Redesigning an antibody Fv against an SH3-like lipoprotein domain

Some protein surfaces offer a binder one big greasy pocket. This one doesn't. The site is built mostly from strands, and its side chains alternate between charges of both signs and tyrosine rings. Arginines and lysines sit close to glutamates and aspartates, so a charged side chain that meets a partner may also meet a rival. The strands and loops also expose backbone groups that can take hydrogen bonds. A binder has to match charge, ring and backbone together.

The target is a YgdI/YgdR-like SH3-like domain-containing lipoprotein from a Gammaproteobacteria bacterium. The binder is an antibody Fv, a VH paired with a VL. Structures and binding effects alike are computed, not measured; plausible as they look, they remain predictions.

Target sequence: MTKKLSFALLSLLLLSACTNYFSQYRTVYRIETTDGHRYYSSRQPSLNKSAGIYEIKDLDGNEYRIKQDLIYKVEKYKHKK

Starting VH and VL: VH: EVQLVQSGGGLVKPGGSLRLSCAASGITISSYAISWVRQAPGKGLEWVSVIFPSGNTHYADSVKGRFTISRDNSKNTLYLQMNSLRAEDTAVYYCARDIRRWDDSDDFDYWGQGTLVTVSS VL: DIQMTQSPSSLSASVGDRVTITCRASQSDSFRLNWYQQKPGKAPKLLIYAASNLESGVPSRFSGSGSETEFTLTISSLHPDDFATYYCQQDFGPTRGTFGQGTKVEIK

The two are predicted to dock like this:
């Protein structure tokens, strides 16, 4: 009985540790324009294909609409909270 | 496939001028942010300047007002005009490209071979 | 301006050793840090971008970690080919990259 409980508890602790490890990080998108301006967002930029415009909501909640050809690069990375 | 070939270095006296060139092949330089980075003999790397696809430029404080980055798109060539040179500008100068587009598969780092500039009396 | 301080300035190690290099930023919020390798007489080569992403073609014994003000480059088992100087570089804001002063790794 104690060995079965210890194994179940260890398994829950391992699952909790994995969940806590991943929750220590958040995904950040850095969007850089062809003039060198940078935007930081928690969400992937949305493309409006018919208008050719990316919609960006930055980390402060400000919204931007940027023509597709003005985007130089977008980088996704994980940032430790 | 992508190459950055540098030229224009040499020996110059303090107060003199030089123009460095960085000729690109395999890419169109006006589509990329390209920097100059220098390394004094036996020292570390120091960022000098950048030009963005829009034409916007930025400079390190140590070179502002003396150095000018530019490009000639018809020659696919980047330039660094260096005026009022000082002994502390003695270094190997590299042109370097940072290219990452999210619609491209890979992020590539390309450097020129380096050009020595010696500023000496 | 963000200052980047590396430690140690140099080290000597044997083939097979685990090597760790630390880079500290003077400000607490960095979204991107790169690691470069430079061999004598050659241009620098990118190893790690955005703190922990391995560049294509770089051996898996290289790894990067850290965030905010402290970043680490680790070589899990040093090879003779890893004799070089290593630089960290921050890359945020409108100006490109401040480099650390470098760490020279010498093979015994």
């Amino acid at each position: 009985m104690t060995k079965k409980l210890s194994f179940a508890l260890l398994s829950l602790l391992l699952l909790s540790a994995c969940t806590n490890y991943f929750s220590q990080y958040r995904t950040v998108y850095r969007i850089e324009t062809t003039d060198g301006h940078r935007y930081y967002s928690s969400r992937q930029p949305s493309l409006n294909k018919s208008a050719g415009i990316y919609e960006i909501k930055d980390l402060d909640g400000n919204e931007y609409r940027i023509k597709q050809d003005l985007i130089y690069k977008v980088e996704k990375y994980k940032h430790k909270k | 496939e992508v190459q950055l070939v540098q030229s224009g270095g040499g020996l110059v006296k303090p107060g003199g001028s030089l123009r460095l060139s960085c000729a690109a092949s395999g890419i169109t330089i006006s589509s990329y942010a390209i920097s100059w980075v220098r390394q004094a003999p036996g020292k570390g790397l120091e960022w000098v300047s950048v030009i963005f696809p829009s034409g916007n430029t930025h400079y390190a404080d140590s070179v502002k007002g003396r150095f000018t980055i530019s490009r000639d798109n018809s020659k696919n060539t980047l330039y660094l005009q260096m005026n009022s040179l000082r002994a502390e500008d003695t270094a190997v100068y590299y042109c370097a490209r940072d290219i990452r587009r999210w619609d491209d598969s890979d992020d590539f780092d390309y450097w020129g071979q380096g050009t020595l500039v010696t500023v000496s009396s | 301006d963000i200052q980047m301080t590396q430690s140690p300035s140099s080290l000597s190690a044997s083939v097979g050793d685990r090597v760790t290099i630390t880079c500290r930023a003077s400000q607490s919020d960095s979204f991107r840090l790169n690691w470069y390798q430079q061999k004598p007489g050659k241009a620098p080569k990118l190893l790690i971008y955005a703190a922990s992403n391995l560049e294509s073609g770089v051996p898996s014994r290289f790894s990067g970690s850290g965030s905010e003000t402290e970043f680490t480059l680790t070589i899990s088992s040093l090879h003779p080919d890893d004799f070089a100087t290593y630089y960290c570089q921050q890359d945020f804001g409108p100006t490109r990259g401040t480099f650390g002063q470098g760490t020279k790794v010498e093979i015994k």

Numbering runs sequentially along each chain. At the start, VH reaches Asp35 and Gly36 of the target with Phe52, and Tyr72 and Lys73 with Asp98. VL sets Asp91 against the target's Arg30 and Arg38.

What happens if VH Phe52, in CDR-H2, becomes lysine (Phe52Lys)? The swap is predicted to be strongly deleterious, and the starting design stays the current lead. Phe52 lies against the target's Asp35 and Gly36. With lysine the model finds no binding pose it can trust, so there are no new contacts to read. A likely reason is the loss of the flat aromatic surface, which a nearby acid on the target doesn't make up for.

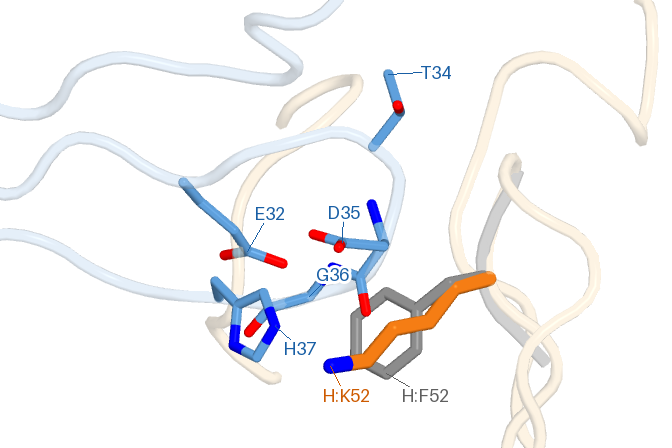
VH Phe52Lys laid onto the earlier design's pose, with the old side chain in gray, the new one in orange and target residues including Asp35 and Gly36 in blue. Each close-up shows one of several predicted models, with close polar atoms joined by dashes; only those that persist from model to model count as bonds in the text.

Can three loops change at once, with VH Pro53His in CDR-H2, VL Arg32Asn in CDR-L1 and VL Arg96Tyr in CDR-L3? This variant is far inferior by the score, and the lead is unchanged. Pro53 touches the target's Thr34 and Tyr72, while Arg32 and Arg96 form salt bridges with Glu75 and Glu32. The new interface can't be modelled with confidence. Losing two salt bridges may matter, but the swaps came together and none can be blamed alone.

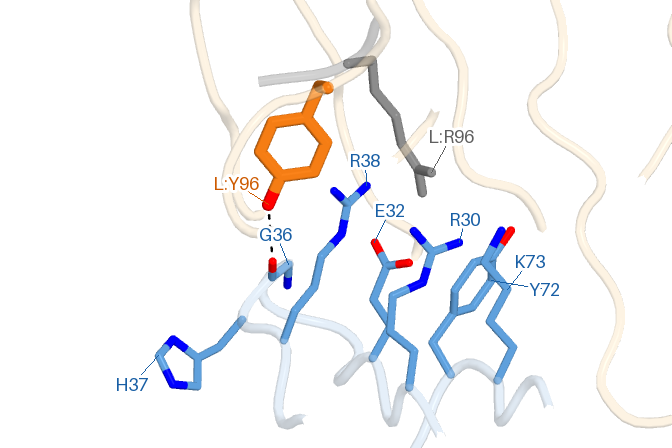
VL Arg96Tyr near the target's Glu32, Arg30, Arg38 and Lys73.

What about VH Ala33Ile in CDR-H1, VL Phe31Tyr in CDR-L1 and VL Asp91Trp in CDR-L3? Together they are predicted to impair binding severely, so nothing is carried forward. Ala33 sits on the target's Tyr72, Phe31 on Tyr40 and Tyr77, and Asp91 pairs with Arg30 and Arg38. No dependable pose emerges for the replacements. Trading Asp91's negative charge for a neutral ring is a plausible cause, though this variant doesn't isolate it.

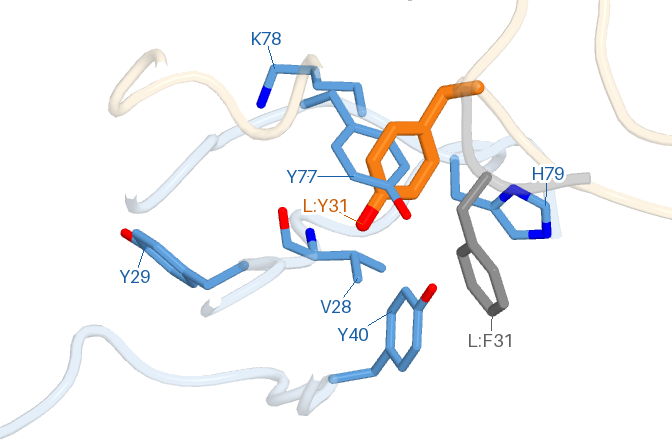
VL Phe31Tyr laid onto the earlier design's pose, near the target's Tyr40 and Tyr77.

Would VH Pro53Leu, one hydrophobic residue for another in CDR-H2, be gentler? No: it is predicted to be strongly deleterious on its own, and the lead stands. Proline packs against the target's Thr34 and Tyr72, and the model can't place the leucine variant reliably. Leucine is the bulkier side chain, so the spot may be tight, but that is only an inference.

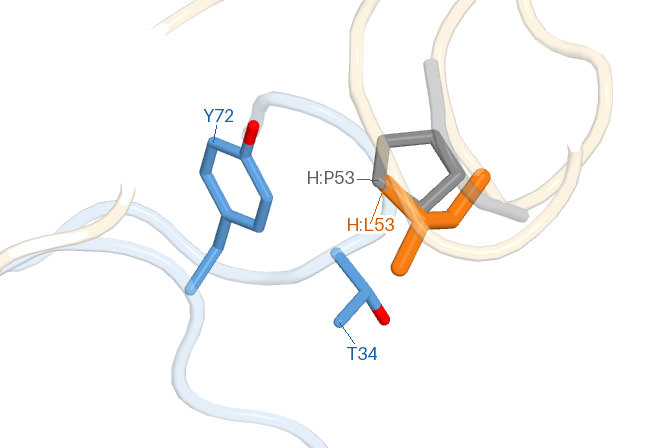
VH Pro53Leu beside the target's Thr34 and Tyr72.

Does VL need the charge at position 32 of CDR-L1, or will Arg32Thr do? The swap is predicted to improve binding, and it becomes the current lead. Arg32 forms a salt bridge with the target's Glu75 but also sits near the positive Arg30 and Lys73. Thr32 gives up the salt bridge and rests against Arg30 and Tyr77. Nearby, VL Tyr49 now packs on Glu75 and VL Asn53 hydrogen-bonds to the backbone of Lys76. Relief from like-charge repulsion probably helps.

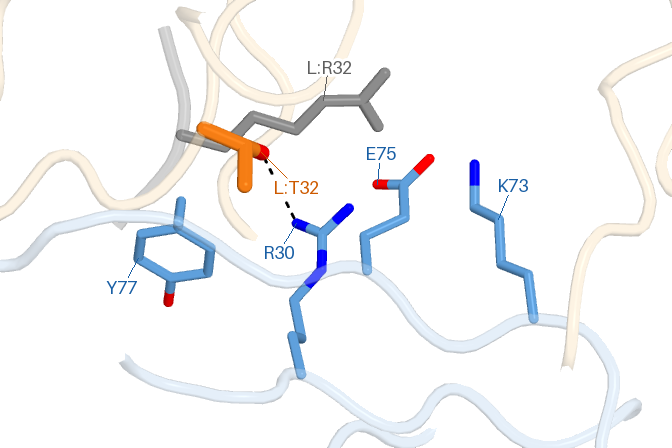
VL Arg32Thr among the target's Arg30, Lys73, Glu75 and Tyr77.

Can a larger ring add something in CDR-L3, through VL Phe92Trp? The swap is predicted to be neutral, and the lead keeps its phenylalanine. Phe92 makes only marginal contact with the target's Arg38, whereas Trp92 lies against Tyr40. The extra aromatic contact earns no predicted gain, and the contacts don't say why.

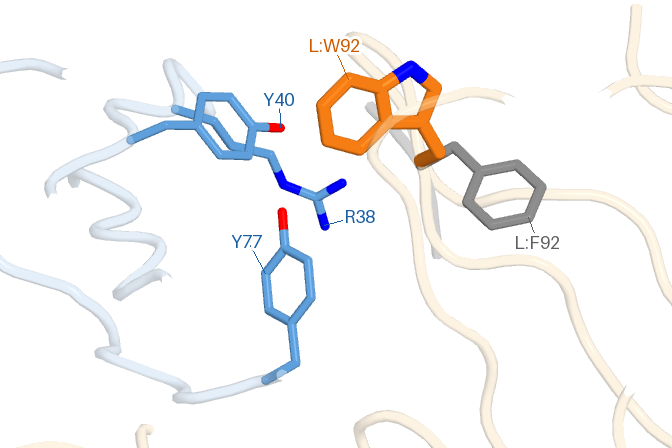
VL Phe92Trp near the target's Arg38 and Tyr40.

What if CDR-H3 gets a smaller tip with VH Trp102Val, while CDR-L1 gains a charge with VL Ser30Asp? This variant is superior by the score, and both swaps go into the current lead. Trp102 touches the target's Tyr54, Gln68 and Ile71; Val102 keeps Tyr54 and Ile71 and adds Val74. Ser30 has no steady contact, while Asp30 hydrogen-bonds to His79. VH Arg101 loses a salt bridge with Glu75 but gains a backbone bond to Tyr72. The two swaps can't be credited separately.

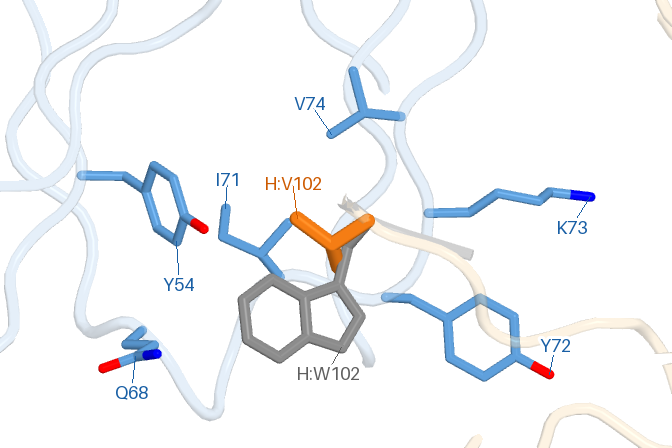
VH Trp102Val by the target's Tyr54, Ile71 and Val74.

Does a positive charge belong in CDR-H1, as in VH Ala33Lys? By itself it is predicted to be neutral, and the lead retains alanine. The backbone bond to the target's Tyr72 and the packing there survive, and Lys33 adds a salt bridge with Glu32. Yet it also sits near the positive Arg38, and VL Arg96 loses its own salt bridge with Glu32. One plausible reading is that the new charge pair replaces an old one.

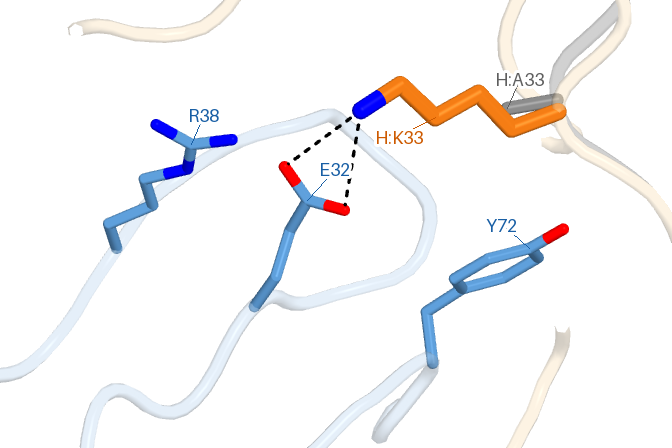
VH Ala33Lys between the target's Glu32, Arg38 and Tyr72.

Can CDR-H3 take VH Arg100Thr and a return to tryptophan with Val102Trp, while CDR-L1 takes VL Asp30Ile? The trio is predicted to impair binding badly, and the lead is kept. Arg100 hydrogen-bonds to the backbones of the target's Asp69 and Ile71; Thr100 bonds to Tyr72 instead. Trp102 no longer touches Ile71, and Ile30 swaps His79 for Leu59. Several VH backbone bonds go too. Threonine's shorter reach may contribute, but the variant can't separate the three swaps.

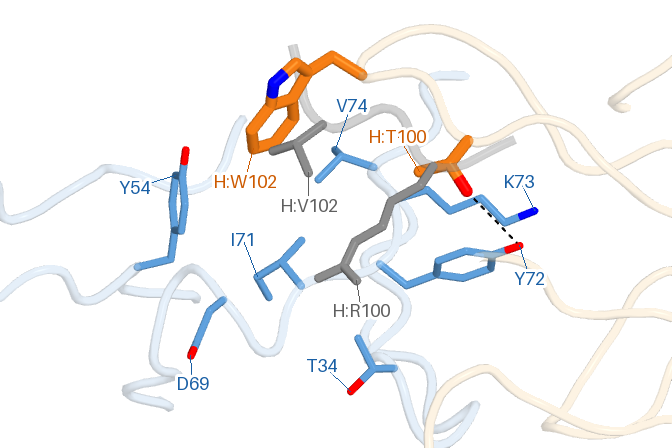
VH Arg100Thr and Val102Trp around the target's Asp69, Ile71, Tyr72 and Tyr54.

What do VH Pro53Arg in CDR-H2 and VL Tyr49Phe, a framework swap, do together? They leave the variant far inferior by the score, and the lead holds. Pro53 packs on the target's Thr34 and Tyr72, and Tyr49 on Glu75. Neither replacement can be placed with confidence. Arginine is much larger than proline, which again fits a tight spot, but the loss of Tyr49's hydroxyl is an equally open possibility.

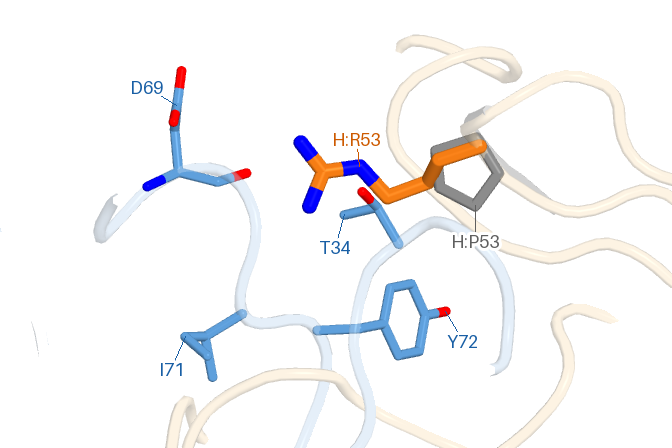
VH Pro53Arg laid onto the earlier design's pose, near the target's Thr34 and Tyr72.

Could an aliphatic side chain replace the CDR-H2 ring, with VH Phe52Ile, while VL Tyr49Trp enlarges the framework one? This pair is predicted to be strongly deleterious, and neither swap is kept. Phe52 covers the target's Asp35 and Gly36, while Tyr49 meets Glu75. The model offers no trustworthy arrangement for the new side chains. Isoleucine is greasy but not aromatic, which may count against it, though the VL swap clouds the verdict.

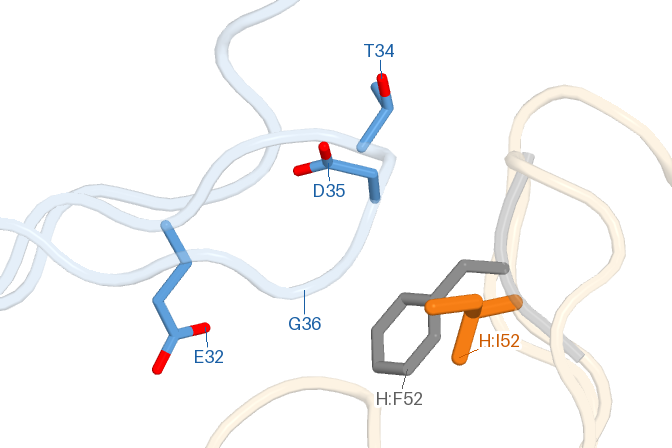
VH Phe52Ile near the target's Asp35 and Gly36.

Since VL Tyr49 faces an acid, would Tyr49Lys be better? On its own the swap is predicted to impair binding greatly, so tyrosine stays in the lead. Lys49 does form a salt bridge with the target's Glu75, but the whole pose shifts. VH Arg100 loses its bonds to the backbones of Asp69 and Ile71, and VH Asp98 its backbone bond to Tyr72. The local charge match apparently doesn't compensate for those losses.

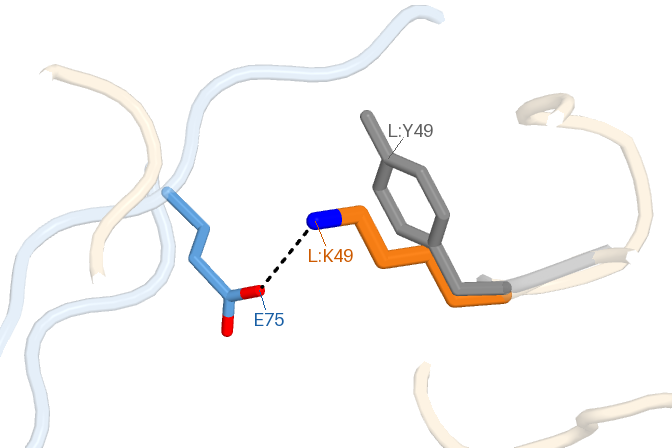
VL Tyr49Lys at the target's Glu75, with the old binder laid onto the new pose.

Can VH Arg101Phe put a ring to use in CDR-H3? It is predicted to be neutral, and the lead keeps arginine. The position's backbone bonds to the target's Tyr72 and Val74 persist, as they don't depend on the side chain. Phe101 adds packing on Lys73, Val74 and Glu75, but VL Asp91 loses a backbone bond to Arg38. These changes may roughly offset each other.

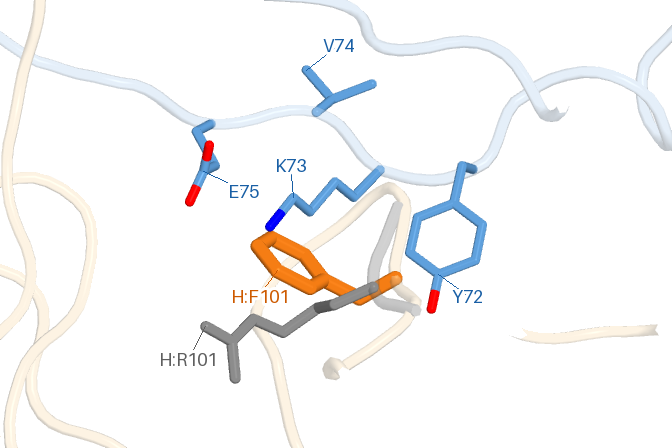
VH Arg101Phe along the target's Tyr72, Lys73, Val74 and Glu75.

How about tyrosines at three places: VH Arg100Tyr in CDR-H3, VL Thr32Tyr in CDR-L1 and VL Gly93Tyr in CDR-L3? The variant is predicted to be strongly deleterious, and the lead is untouched. Tyr32 gains a hydrogen bond to the target's Glu75 and Tyr93 one to His37. Against that, Arg100's bonds to the backbones of Asp69 and Ile71 vanish, as do the backbone bonds of VL Gly93 to Arg38 and VL Asp91 to Arg30. Added bulk may disturb the fit, with no single swap to blame.

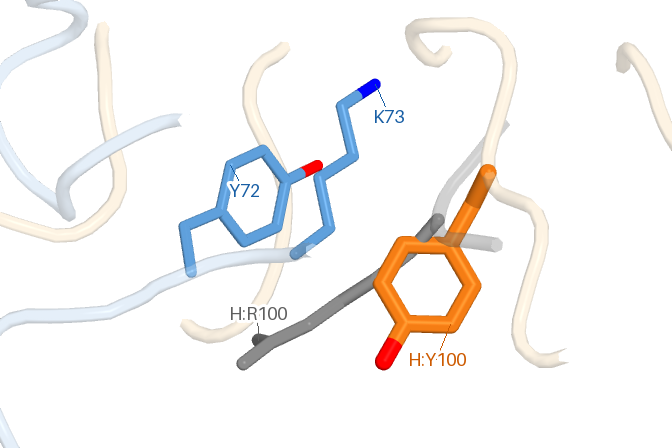
VH Arg100Tyr near the target's Tyr72 and Lys73, with the old binder laid onto the new pose.

Does VH Ala33Lys fare differently alongside VH Ser54Ala in CDR-H2 and VL Phe31Asp in CDR-L1? The combination is predicted to be beneficial and becomes the current lead. Lys33 again pairs with the target's Glu32. Ala54 keeps the backbone bond to Thr34 and the packing on Asp35. Phe31 had no steady contact in the previous lead; Asp31 forms salt bridges with Arg30 and Arg38 and a hydrogen bond to Tyr40. Its opposite charge suits those arginines, but the gain belongs to the set.

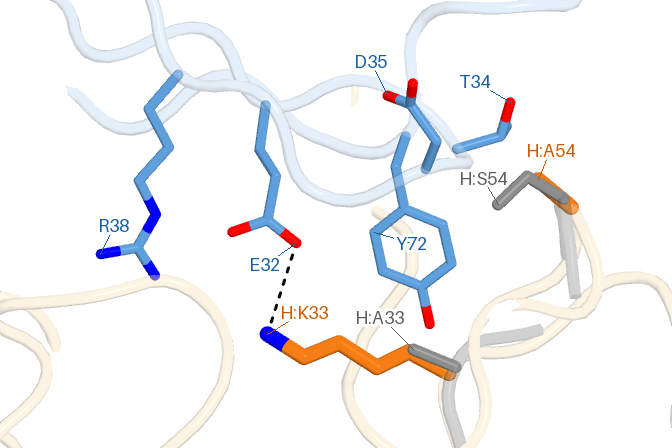
VH Ala33Lys and Ser54Ala near the target's Glu32, Arg38, Thr34 and Asp35.

Is there room for VH His58Tyr in CDR-H2 together with VL Gly93Asn in CDR-L3? The pair is predicted to be neutral, so the lead stays as it was. Position 58 has no steady target contact before or after. Asn93 loses glycine's backbone bond to the target's Arg38, but neighboring VL Phe92 picks one up, which may explain the even result.

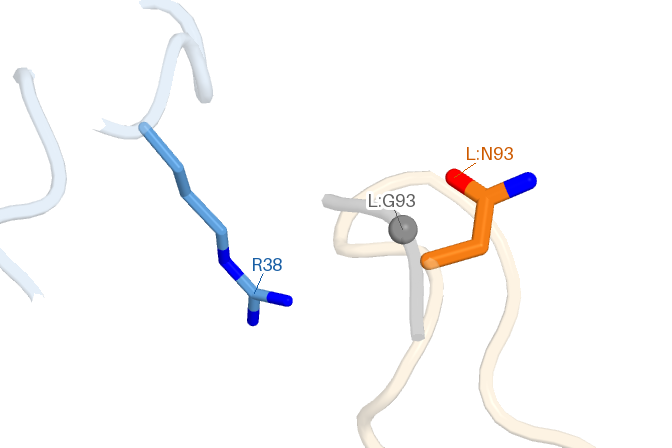
VL Gly93Asn beside the target's Arg38.

The best design overall is therefore the one carrying VH Ala33Lys, Ser54Ala and Trp102Val with VL Ser30Asp, Phe31Asp and Arg32Thr. It is predicted to bind far better than the start.

Final VH and VL: VH: EVQLVQSGGGLVKPGGSLRLSCAASGITISSYKISWVRQAPGKGLEWVSVIFPAGNTHYADSVKGRFTISRDNSKNTLYLQMNSLRAEDTAVYYCARDIRRVDDSDDFDYWGQGTLVTVSS VL: DIQMTQSPSSLSASVGDRVTITCRASQSDDDTLNWYQQKPGKAPKLLIYAASNLESGVPSRFSGSGSETEFTLTISSLHPDDFATYYCQQDFGPTRGTFGQGTKVEIK

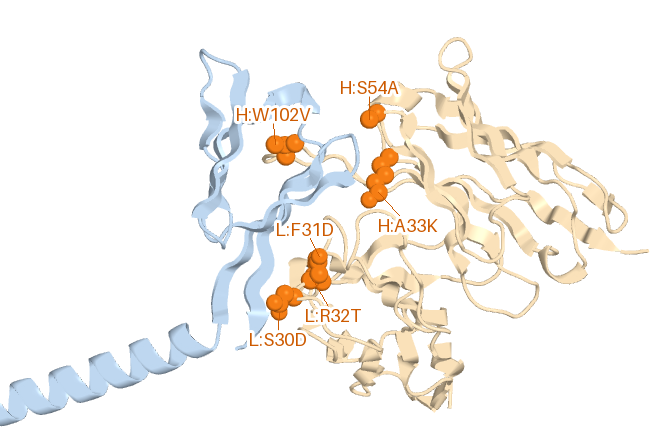
The whole final complex, with the target in pale blue, the binder in pale orange and the side chains that differ from the start as orange spheres.

So what does this target want from a binder? On VH, the predictions favor an aromatic ring at Phe52, over Asp35 and Gly36: lysine fails there alone, and isoleucine fails in company. They favor compact Pro53 against Thr34 and Tyr72, since leucine alone and larger partners in combinations all do badly. Arg100 looks worth keeping for its reach to the backbones of Asp69 and Ile71, though threonine and tyrosine were tried there only with other swaps. A small hydrophobic residue at 102 suits Tyr54 and Ile71, again on shared evidence. Lys33 can pair with Glu32, but alone it brings no predicted gain.

On VL, the arginines at 30 and 38 call for negative charge. Asp91 supplies it from the start and Asp31 joins it in the best design, though neither is tested alone. Thr32 has clearer support: on its own it beats arginine, which sits too near other positive charges. Tyr49 should stay, because even a salt bridge from lysine doesn't rescue its loss. Position 93 seems to accept asparagine, while tyrosine there appears only in a failed trio.

The things to avoid, then, are positive charge crowding Arg30 and Lys73, bulk at Pro53, and any new contact that costs the backbone hydrogen bonds holding the pose together. A single added salt bridge or ring is no guarantee of better predicted binding here.